Biochemist: The target is a DUF3630 family protein from Vibrionaceae, possibly just one domain of it: MANWSVRDYQPDSGKLVLAAPRFEFDDFESIAEQLLSILSAQVVEKQSHADLHIWLIDFEGCRLLLKAEYYSEAVWLETLSAHEGQEELQFITQFITQITSNH

The starting minibinder is: QRPPAANLSWEERLDRAMGVYADAEAMLERIRAAGGVPEEQLEARVAELFAREVGGEYRAVSPSLTATIIRLAVEFARRRRQ

Backbone model:
Amino acid sequence: MANWSVRDYQPDSGKLVLAAPRFEFDDFESIAEQLLSILSAQVVEKQSHADLHIWLIDFEGCRLLLKAEYYSEAVWLETLSAHEGQEELQFITQFITQITSNH
Amino acid sequence: QRPPAANLSWEERLDRAMGVYADAEAMLERIRAAGGVPEEQLEARVAELFAREVGGEYRAVSPSLTATIIRLAVEFARRRRQ
């Protein structure tokens, strides 16, 4: 929670790359649920294929993809299309930045 | 409680959300200054004050997100107040 931060925000690609909390267990589900709790987002569907996790999530009525690649420890959010979810992703980027800042 | 979300920019929605956070922090400080409450009651007490005193001021922020922001403010305060 306190250890989440924005690593790279790519609005033209509809991607928000996050720095996840360090975890000593390879448990994406636990890390993903923590992020969803911070965003007040809900899981819609979960898929896992080898070392890639893809969750369809709902943030304030907007569907987004939460993706993680296990061995690289990469975690990111994506919009479903170039024309939807851009404002929501901008909100999430700044929300995480401000909420995780030391006040 | 349900303003038209399509009429607000993401910047305005963010400003409203950060206002919820700031108010929750102020309520936490008031609780501390008044002698505090048991740890397990802290989130509920902040939510009660928020509902009573702030109510409709942040209508553009969904109830779910409002509750989440209050919880986050309490959790961060706990970590700082060892």
């Amino acid at each position: 929670m306190a250890n989440w931060s924005v690593r790279d925000y790519q609005p033209d690609s509809g991607k928000l790359v996050l720095a996840a909390p360090r975890f000593e267990f390879d448990d994406f589900e636990s890390i993903a649920e923590q992020l969803l709790s911070i965003l007040s987002a809900q899981v819609v569907e979960k898929q896992s294929h080898a070392d890639l996790h893809i969750w369809l999530i709902d943030f304030e009525g907007c569907r987004l993809l939460l993706k993680a690649e296990y061995y690289s420890e990469a975690v990111w959010l994506e919009t479903l299309s170039a024309h939807e979810g851009q404002e929501e992703l901008q909100f999430i980027t700044q929300f995480i930045t401000q909420i995780t800042s030391n006040h | 409680q349900r303003p038209p979300a399509a009429n607000l920019s993401w910047e305005e929605r963010l400003d409203r959300a950060m206002g919820v956070y700031a108010d929750a922090e102020a309520m936490l400080e008031r609780i501390r200054a008044a002698g505090g409450v048991p740890e397990e009651q802290l989130e509920a007490r902040v939510a009660e004050l928020f509902a009573r005193e702030v109510g409709g001021e942040y209508r553009a922020v969904s109830p779910s997100l409002t509750a989440t922001i209050i919880r986050l403010a309490v959790e961060f305060a706990r970590r700082r107040r060892q």

Structural biologist: All the structures and effects on binding discussed here are computed with a model rather than measured.

Biochemist: The first mutant changes the binder's glutamate 40 to aspartate, leucine 65 to methionine and phenylalanine 76 to asparagine. How does it fare?

Structural biologist: It ranks better and becomes the reference. In helix 3, Leu65 lies against the target's Phe91, whereas the longer, flexible methionine reaches its Ser40 and Phe59. Further along, Asn76 trades the ring's contact with target Met1 and Ile99 for a hydrogen bond to the Ile99 backbone. Binder Leu72 also picks up target Phe95. Loop position 40 stays off the interface, so the helix changes probably matter more, though their effects can't be separated.

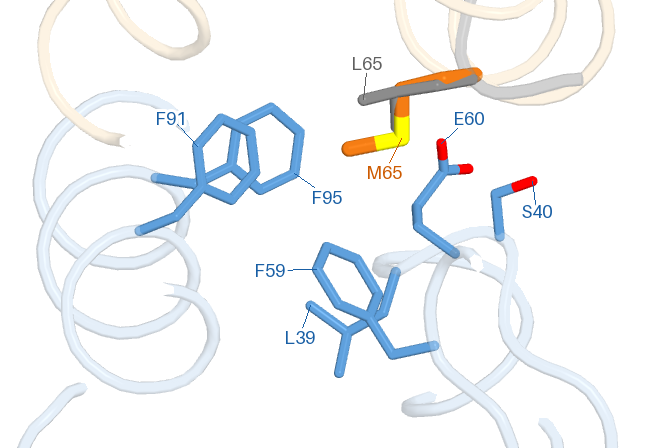
Leucine 65 to methionine near target Ser40, Phe59 and Phe91, with the old side chain gray, the new one orange and target residues blue. Here and below, any dashes link polar atoms that lie close in one sampled model; the text counts only contacts that most of the models share.

Biochemist: What about leucine 14 to glutamate, alanine 22 to serine and leucine 72 to glutamine?

Structural biologist: Predicted binding is far weaker, with no reliable placement of the binder. Leu14 in helix 1 and Leu72 in helix 3 normally cover hydrophobic target residues, including Phe95, while Ala22 makes no lasting contact. Burying polar groups in place of those leucines is probably costly.

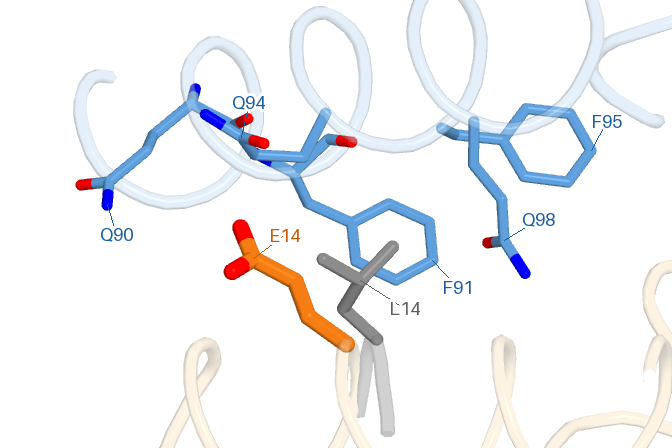
Leucine 14 to glutamate, with target Phe91, Gln94 and Phe95.

Biochemist: And leucine 14 to arginine with serine 64 to alanine?

Structural biologist: That ranks far worse. Arg14 still meets the target's Phe91 and hydrogen-bonds to its Gln94, but loses Phe95. Ala64, in helix 3, bonds to target Ser40 through its backbone, having no hydroxyl to offer. The binder's Trp10 also shifts toward target Phe59. The new bond to Gln94 seems poor compensation for the lost hydrophobic contact and hydroxyl.

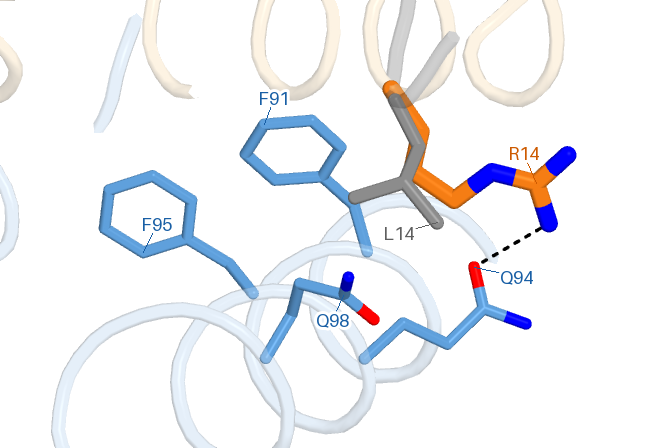
Leucine 14 to arginine, with target Phe91, Gln94 and Phe95.

Biochemist: Next come proline 3 to arginine, methionine 18 to arginine and asparagine 76 to aspartate.

Structural biologist: This mutant ranks far below the reference, and its pose is uncertain. Pro3, in the opening loop, has no stable contact to lose. But Met18 in helix 1 rests on the target's Gln98 and Ile99, where a charge may fit poorly, and aspartate cannot donate the hydrogen bond that Asn76 presumably gives the Ile99 backbone.

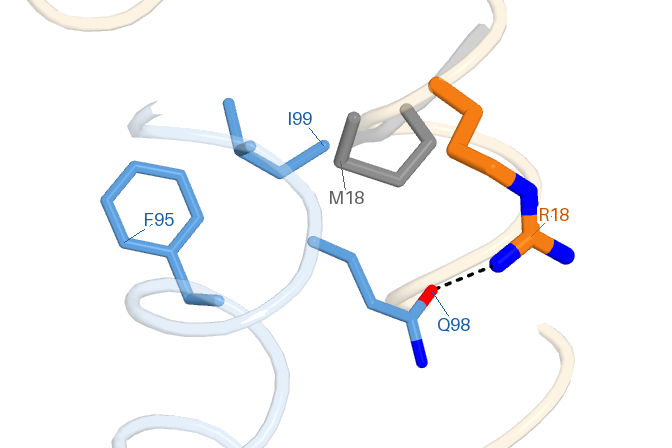
Methionine 18 to arginine, with target Phe95, Gln98 and Ile99.

Biochemist: What happens with glutamate 25 to aspartate, arginine 79 to isoleucine and arginine 80 to lysine?

Structural biologist: Predicted binding drops sharply. In helix 3, isoleucine cannot keep Arg79's hydrogen bond to the backbone of target Met1, while Lys80 grazes target His103 as the arginine does. In helix 1, the shorter Asp25 loses a faint contact with that histidine. Binder Met18 and Asn76 both let go of target Ile99, suggesting that this whole edge loosens.

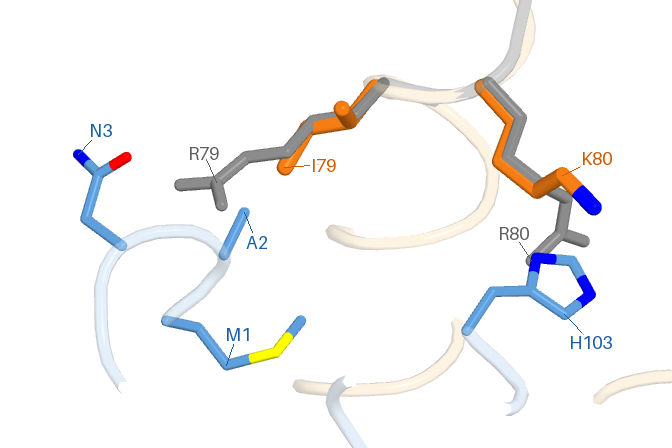
Arginine 79 to isoleucine and arginine 80 to lysine, with target Met1 and His103.

Biochemist: How about tryptophan 10 to arginine, serine 64 to aspartate and leucine 72 to glutamine?

Structural biologist: It ranks much worse, and no dependable complex emerges. Trp10, in helix 1, spreads across the target's Glu87, Gln90, Phe91 and Gln94, a broad surface that arginine would struggle to cover. The mutations also replace Ser64's hydroxyl with a charge and make position 72 polar, so there are several possible causes.

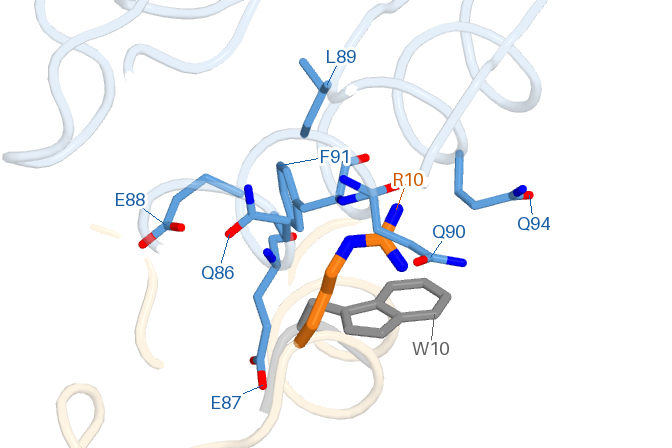
Tryptophan 10 to arginine, overlaid on the reference pose, with target Glu87, Gln90, Phe91 and Gln94.

Biochemist: And leucine 14 to phenylalanine with leucine 72 to isoleucine?

Structural biologist: The ranking is essentially unchanged, so the reference stays. Phe14 keeps the target's Phe91 and Gln94 and exchanges Phe95 for Gln98. Ile72 loses target Met1 but holds Ile38, Phe95 and Ile99. Both positions remain hydrophobic, which may explain the tolerance. Binder Trp10 again moves toward target Phe59, so that shift need not be harmful.

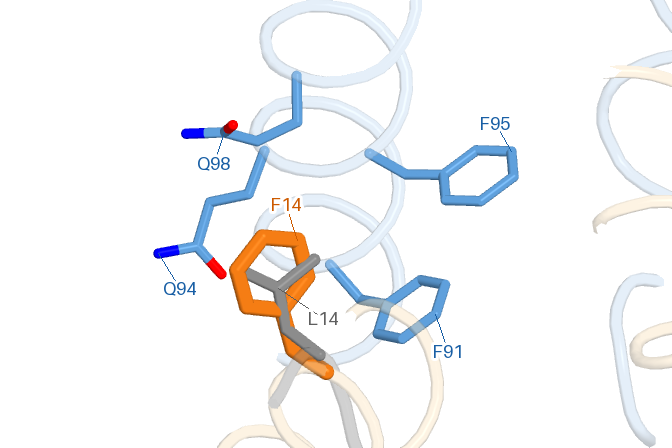
Leucine 14 to phenylalanine, with target Phe91, Gln94, Phe95 and Gln98.

Biochemist: What of tryptophan 10 to arginine with methionine 65 to arginine?

Structural biologist: Predicted binding is much weaker, and the model can't settle on a pose. Trp10 lies against the target's Phe91 and Met65 against its Phe59. Despite acidic target residues nearby, these sites seem to favor nonpolar surface over positive charge, although either mutation could account for the loss.

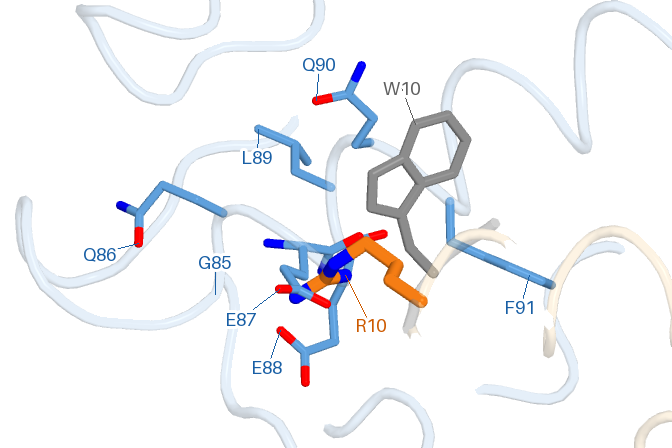
Tryptophan 10 to arginine, overlaid on the reference pose, with target Glu87, Glu88 and Phe91.

Biochemist: Then valine 20 to isoleucine and asparagine 76 to phenylalanine?

Structural biologist: Far worse in the ranking. Position 20, in helix 1, stays clear of the target. The restored Phe76 touches target Met1, Ile99 and His103 but cannot make asparagine's hydrogen bond, and binder Trp10 loses its backbone bond to target Glu87. This fits a preference for a smaller polar residue at 76, though Ile20 could be disturbing the binder's own packing.

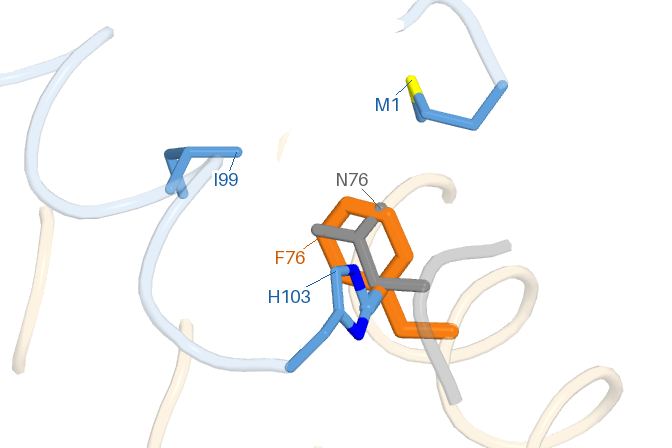
Asparagine 76 to phenylalanine, with target Met1, Ile99 and His103.

Biochemist: What do arginine 13 to glutamine, leucine 14 to arginine and arginine 71 to lysine do?

Structural biologist: They greatly weaken predicted binding and leave the binder's position unresolved. Arg13 in helix 1 and Leu14 both lean on the target's Phe91, while Arg71 in helix 3 hydrogen-bonds to its Ser37. Lysine keeps the charge but lacks arginine's branched bonding group. A charge at 14 is again a plausible culprit.

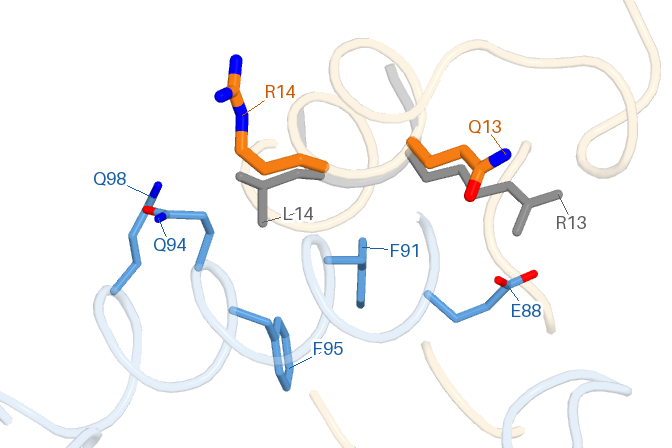
Leucine 14 to arginine and arginine 13 to glutamine, overlaid on the reference pose, with target Phe91, Gln94 and Phe95.

Biochemist: And methionine 65 to arginine, arginine 79 to histidine and arginine 80 to glutamate?

Structural biologist: The mutant ranks far worse, without a trustworthy pose. It puts a charge where Met65 meets the target's Phe59, shortens the side chain that bonds to target Met1, and reverses the charge beside target His103. Any of these could contribute.

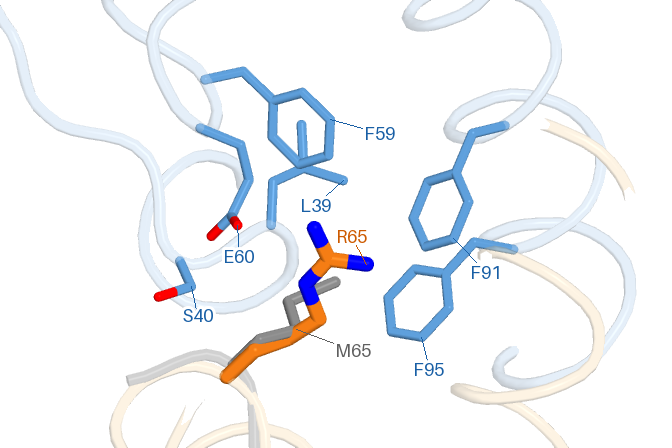
Methionine 65 to arginine, overlaid on the reference pose, with target Ser40, Phe59 and Glu60.

Biochemist: How does leucine 14 to glutamate go with methionine 18 to phenylalanine?

Structural biologist: Predicted binding falls steeply, and no clear binding mode remains. Glutamate would bring a charge against the target's Phe91 and Phe95, which is the likelier problem. A rigid ring might also crowd target Gln98 and Ile99, where Met18 can flex.

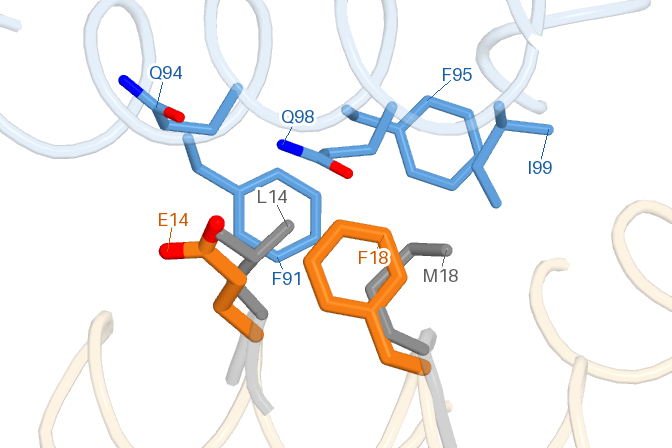
Leucine 14 to glutamate and methionine 18 to phenylalanine, with target Phe91, Phe95, Gln98 and Ile99.

Biochemist: What about arginine 13 to lysine and arginine 80 to lysine?

Structural biologist: It ranks worse, though less drastically. Lys13 only brushes the target's Phe91, and Lys80 loses the light contact with its His103. Binder Trp10 shifts toward target Phe59, and binder Met18 gains target Phe95. Since the charges are preserved, arginine's flat end group and longer reach may be what count.

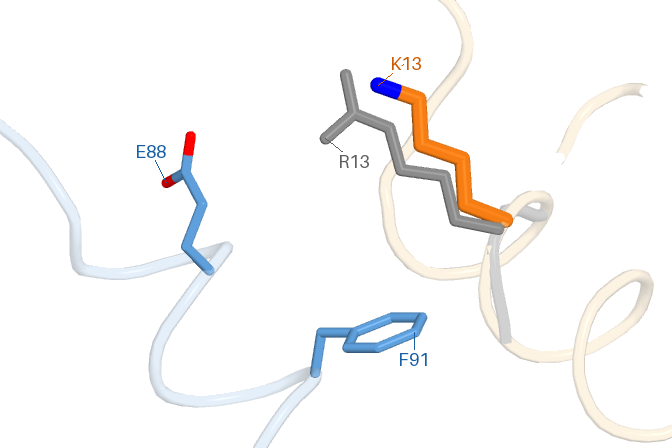
Arginine 13 to lysine, with target Glu88 and Phe91.

Biochemist: And leucine 14 to asparagine with serine 62 to alanine?

Structural biologist: That ranks much worse, and the model cannot place it with confidence. Asparagine is uncharged but probably too polar for the target's Phe91 and Phe95. Alanine also removes the hydroxyl of loop residue Ser62, which hydrogen-bonds to target Glu60, so the two losses are confounded.

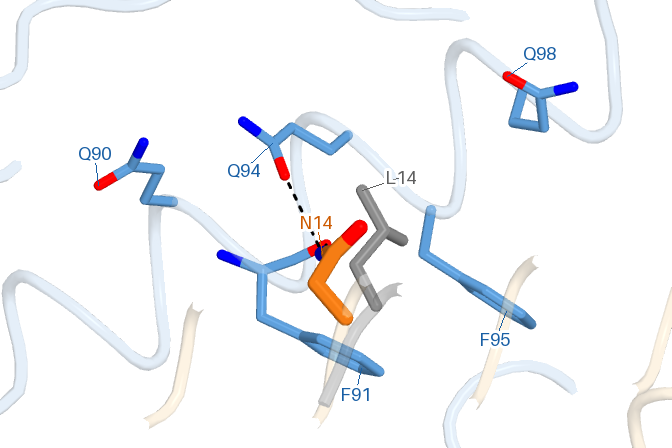
Leucine 14 to asparagine, with target Phe91, Gln94 and Phe95.

Biochemist: Next are arginine 13 to tyrosine, tyrosine 21 to asparagine and methionine 65 to valine.

Structural biologist: Predicted binding is far weaker, and the complex is ill defined. Tyr21 in helix 1 normally covers the target's Ile99 and His103, and Met65 reaches its Ser40 and Phe59. Both replacements may be too short. Tyrosine at 13 also removes a positive charge near acidic target residues.

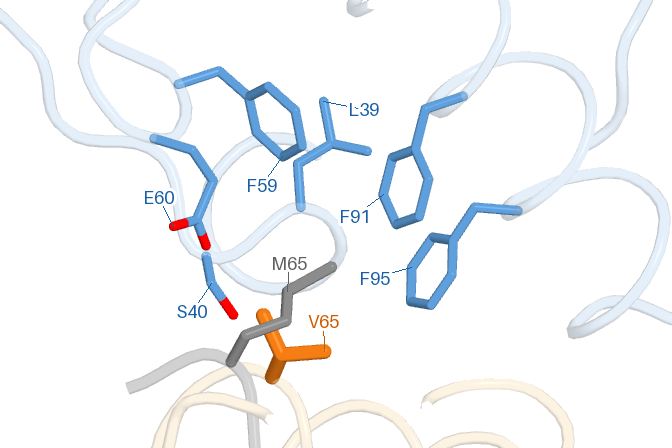
Methionine 65 to valine, with target Ser40, Phe59 and Phe91.

Biochemist: What comes of tyrosine 21 to lysine, arginine 71 to serine and glutamate 75 to leucine?

Structural biologist: A large fall in rank. Lys21 keeps the target's Ile99 but loses His103. Ser71 no longer reaches target Ser37, and Leu75, in helix 3, drops a marginal contact with target Met1. Binder Ser62, Leu72 and Asn76 also lose contacts. A new salt bridge from binder Arg13 to target Glu60 apparently cannot offset such widespread loosening.

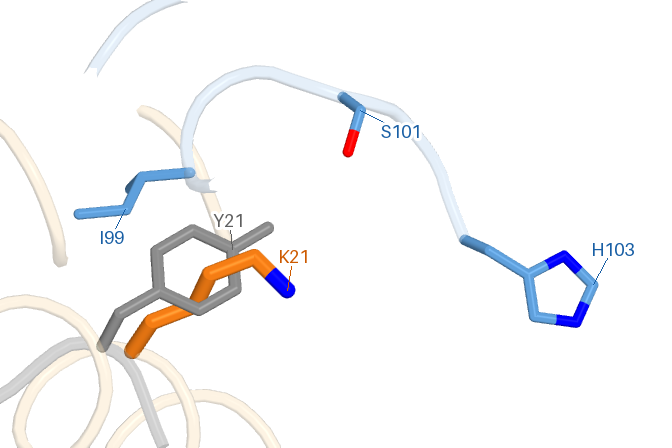
Tyrosine 21 to lysine, with target Ile99 and His103.

Biochemist: And serine 9 to histidine with asparagine 76 to serine?

Structural biologist: Predicted binding is stronger, and this becomes the reference. Loop residue His9 skims the target's Glu87, as the serine does. Ser76 gives up the bond to target Ile99 and lightly touches Asn102 and His103, and binder Met18 also leaves Ile99. The gains lie elsewhere: binder Arg2 and Arg13 form salt bridges with target Glu88 and Glu60, respectively, and binder Pro3 settles against Glu60. The binder may seat slightly differently, but the mutated residues' own contacts don't explain the improvement.

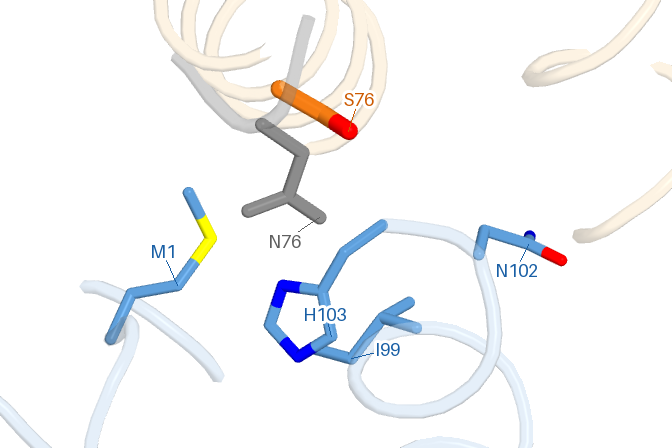
Asparagine 76 to serine, with target Ile99, Asn102 and His103.

Biochemist: What about proline 3 to leucine, leucine 14 to phenylalanine and arginine 71 to tyrosine?

Structural biologist: It ranks far below the new reference, with no convincing pose. Phe14 is tolerated alongside Ile72, so suspicion falls more on replacing Pro3, now against the target's Glu60, or Arg71, which bonds to its Ser37.

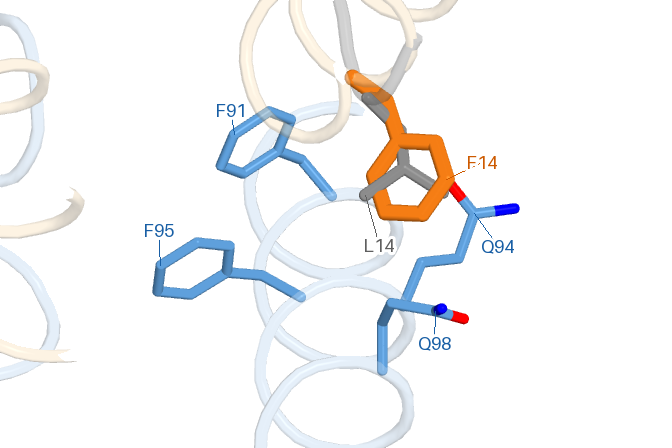
Leucine 14 to phenylalanine, with target Phe91, Gln94, Phe95 and Gln98.

Biochemist: Which design is best overall?

Structural biologist: The one carrying His9, Asp40, Met65 and Ser76. It ranks far better than the start and has a confidently predicted interface: QRPPAANLHWEERLDRAMGVYADAEAMLERIRAAGGVPEDQLEARVAELFAREVGGEYRAVSPSMTATIIRLAVESARRRRQ

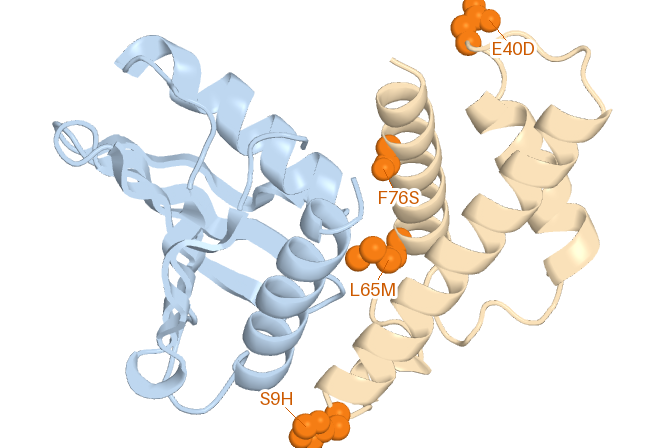
The final complex, with the target pale blue, the binder pale orange and side chains that differ from the start as orange spheres.

Biochemist: So what does this target want from a binder?

Structural biologist: The predictions favor hydrophobic cover for the target's Ile38, Phe59, Phe91 and Phe95. The binder supplies it with tryptophan at 10, leucine or a similar nonpolar residue at 14 and 72, and methionine at 65, supported by Ala17, Met18, Thr68 and Ile69.

Around that core, they favor arginines at 2 and 13 for the target's Glu88 and Glu60, serines at 62 and 64 for its Glu60 and Ser40, and arginines at 71 and 80 for its Ser37 and C-terminal end. Position 76 seems to suit a small, neutral, polar residue.

They argue against charged or polar side chains at 10, 14, 65 and 72, and against shortening Tyr21 or the arginines that reach the target. Since every mutant combines mutations, these preferences remain inferences.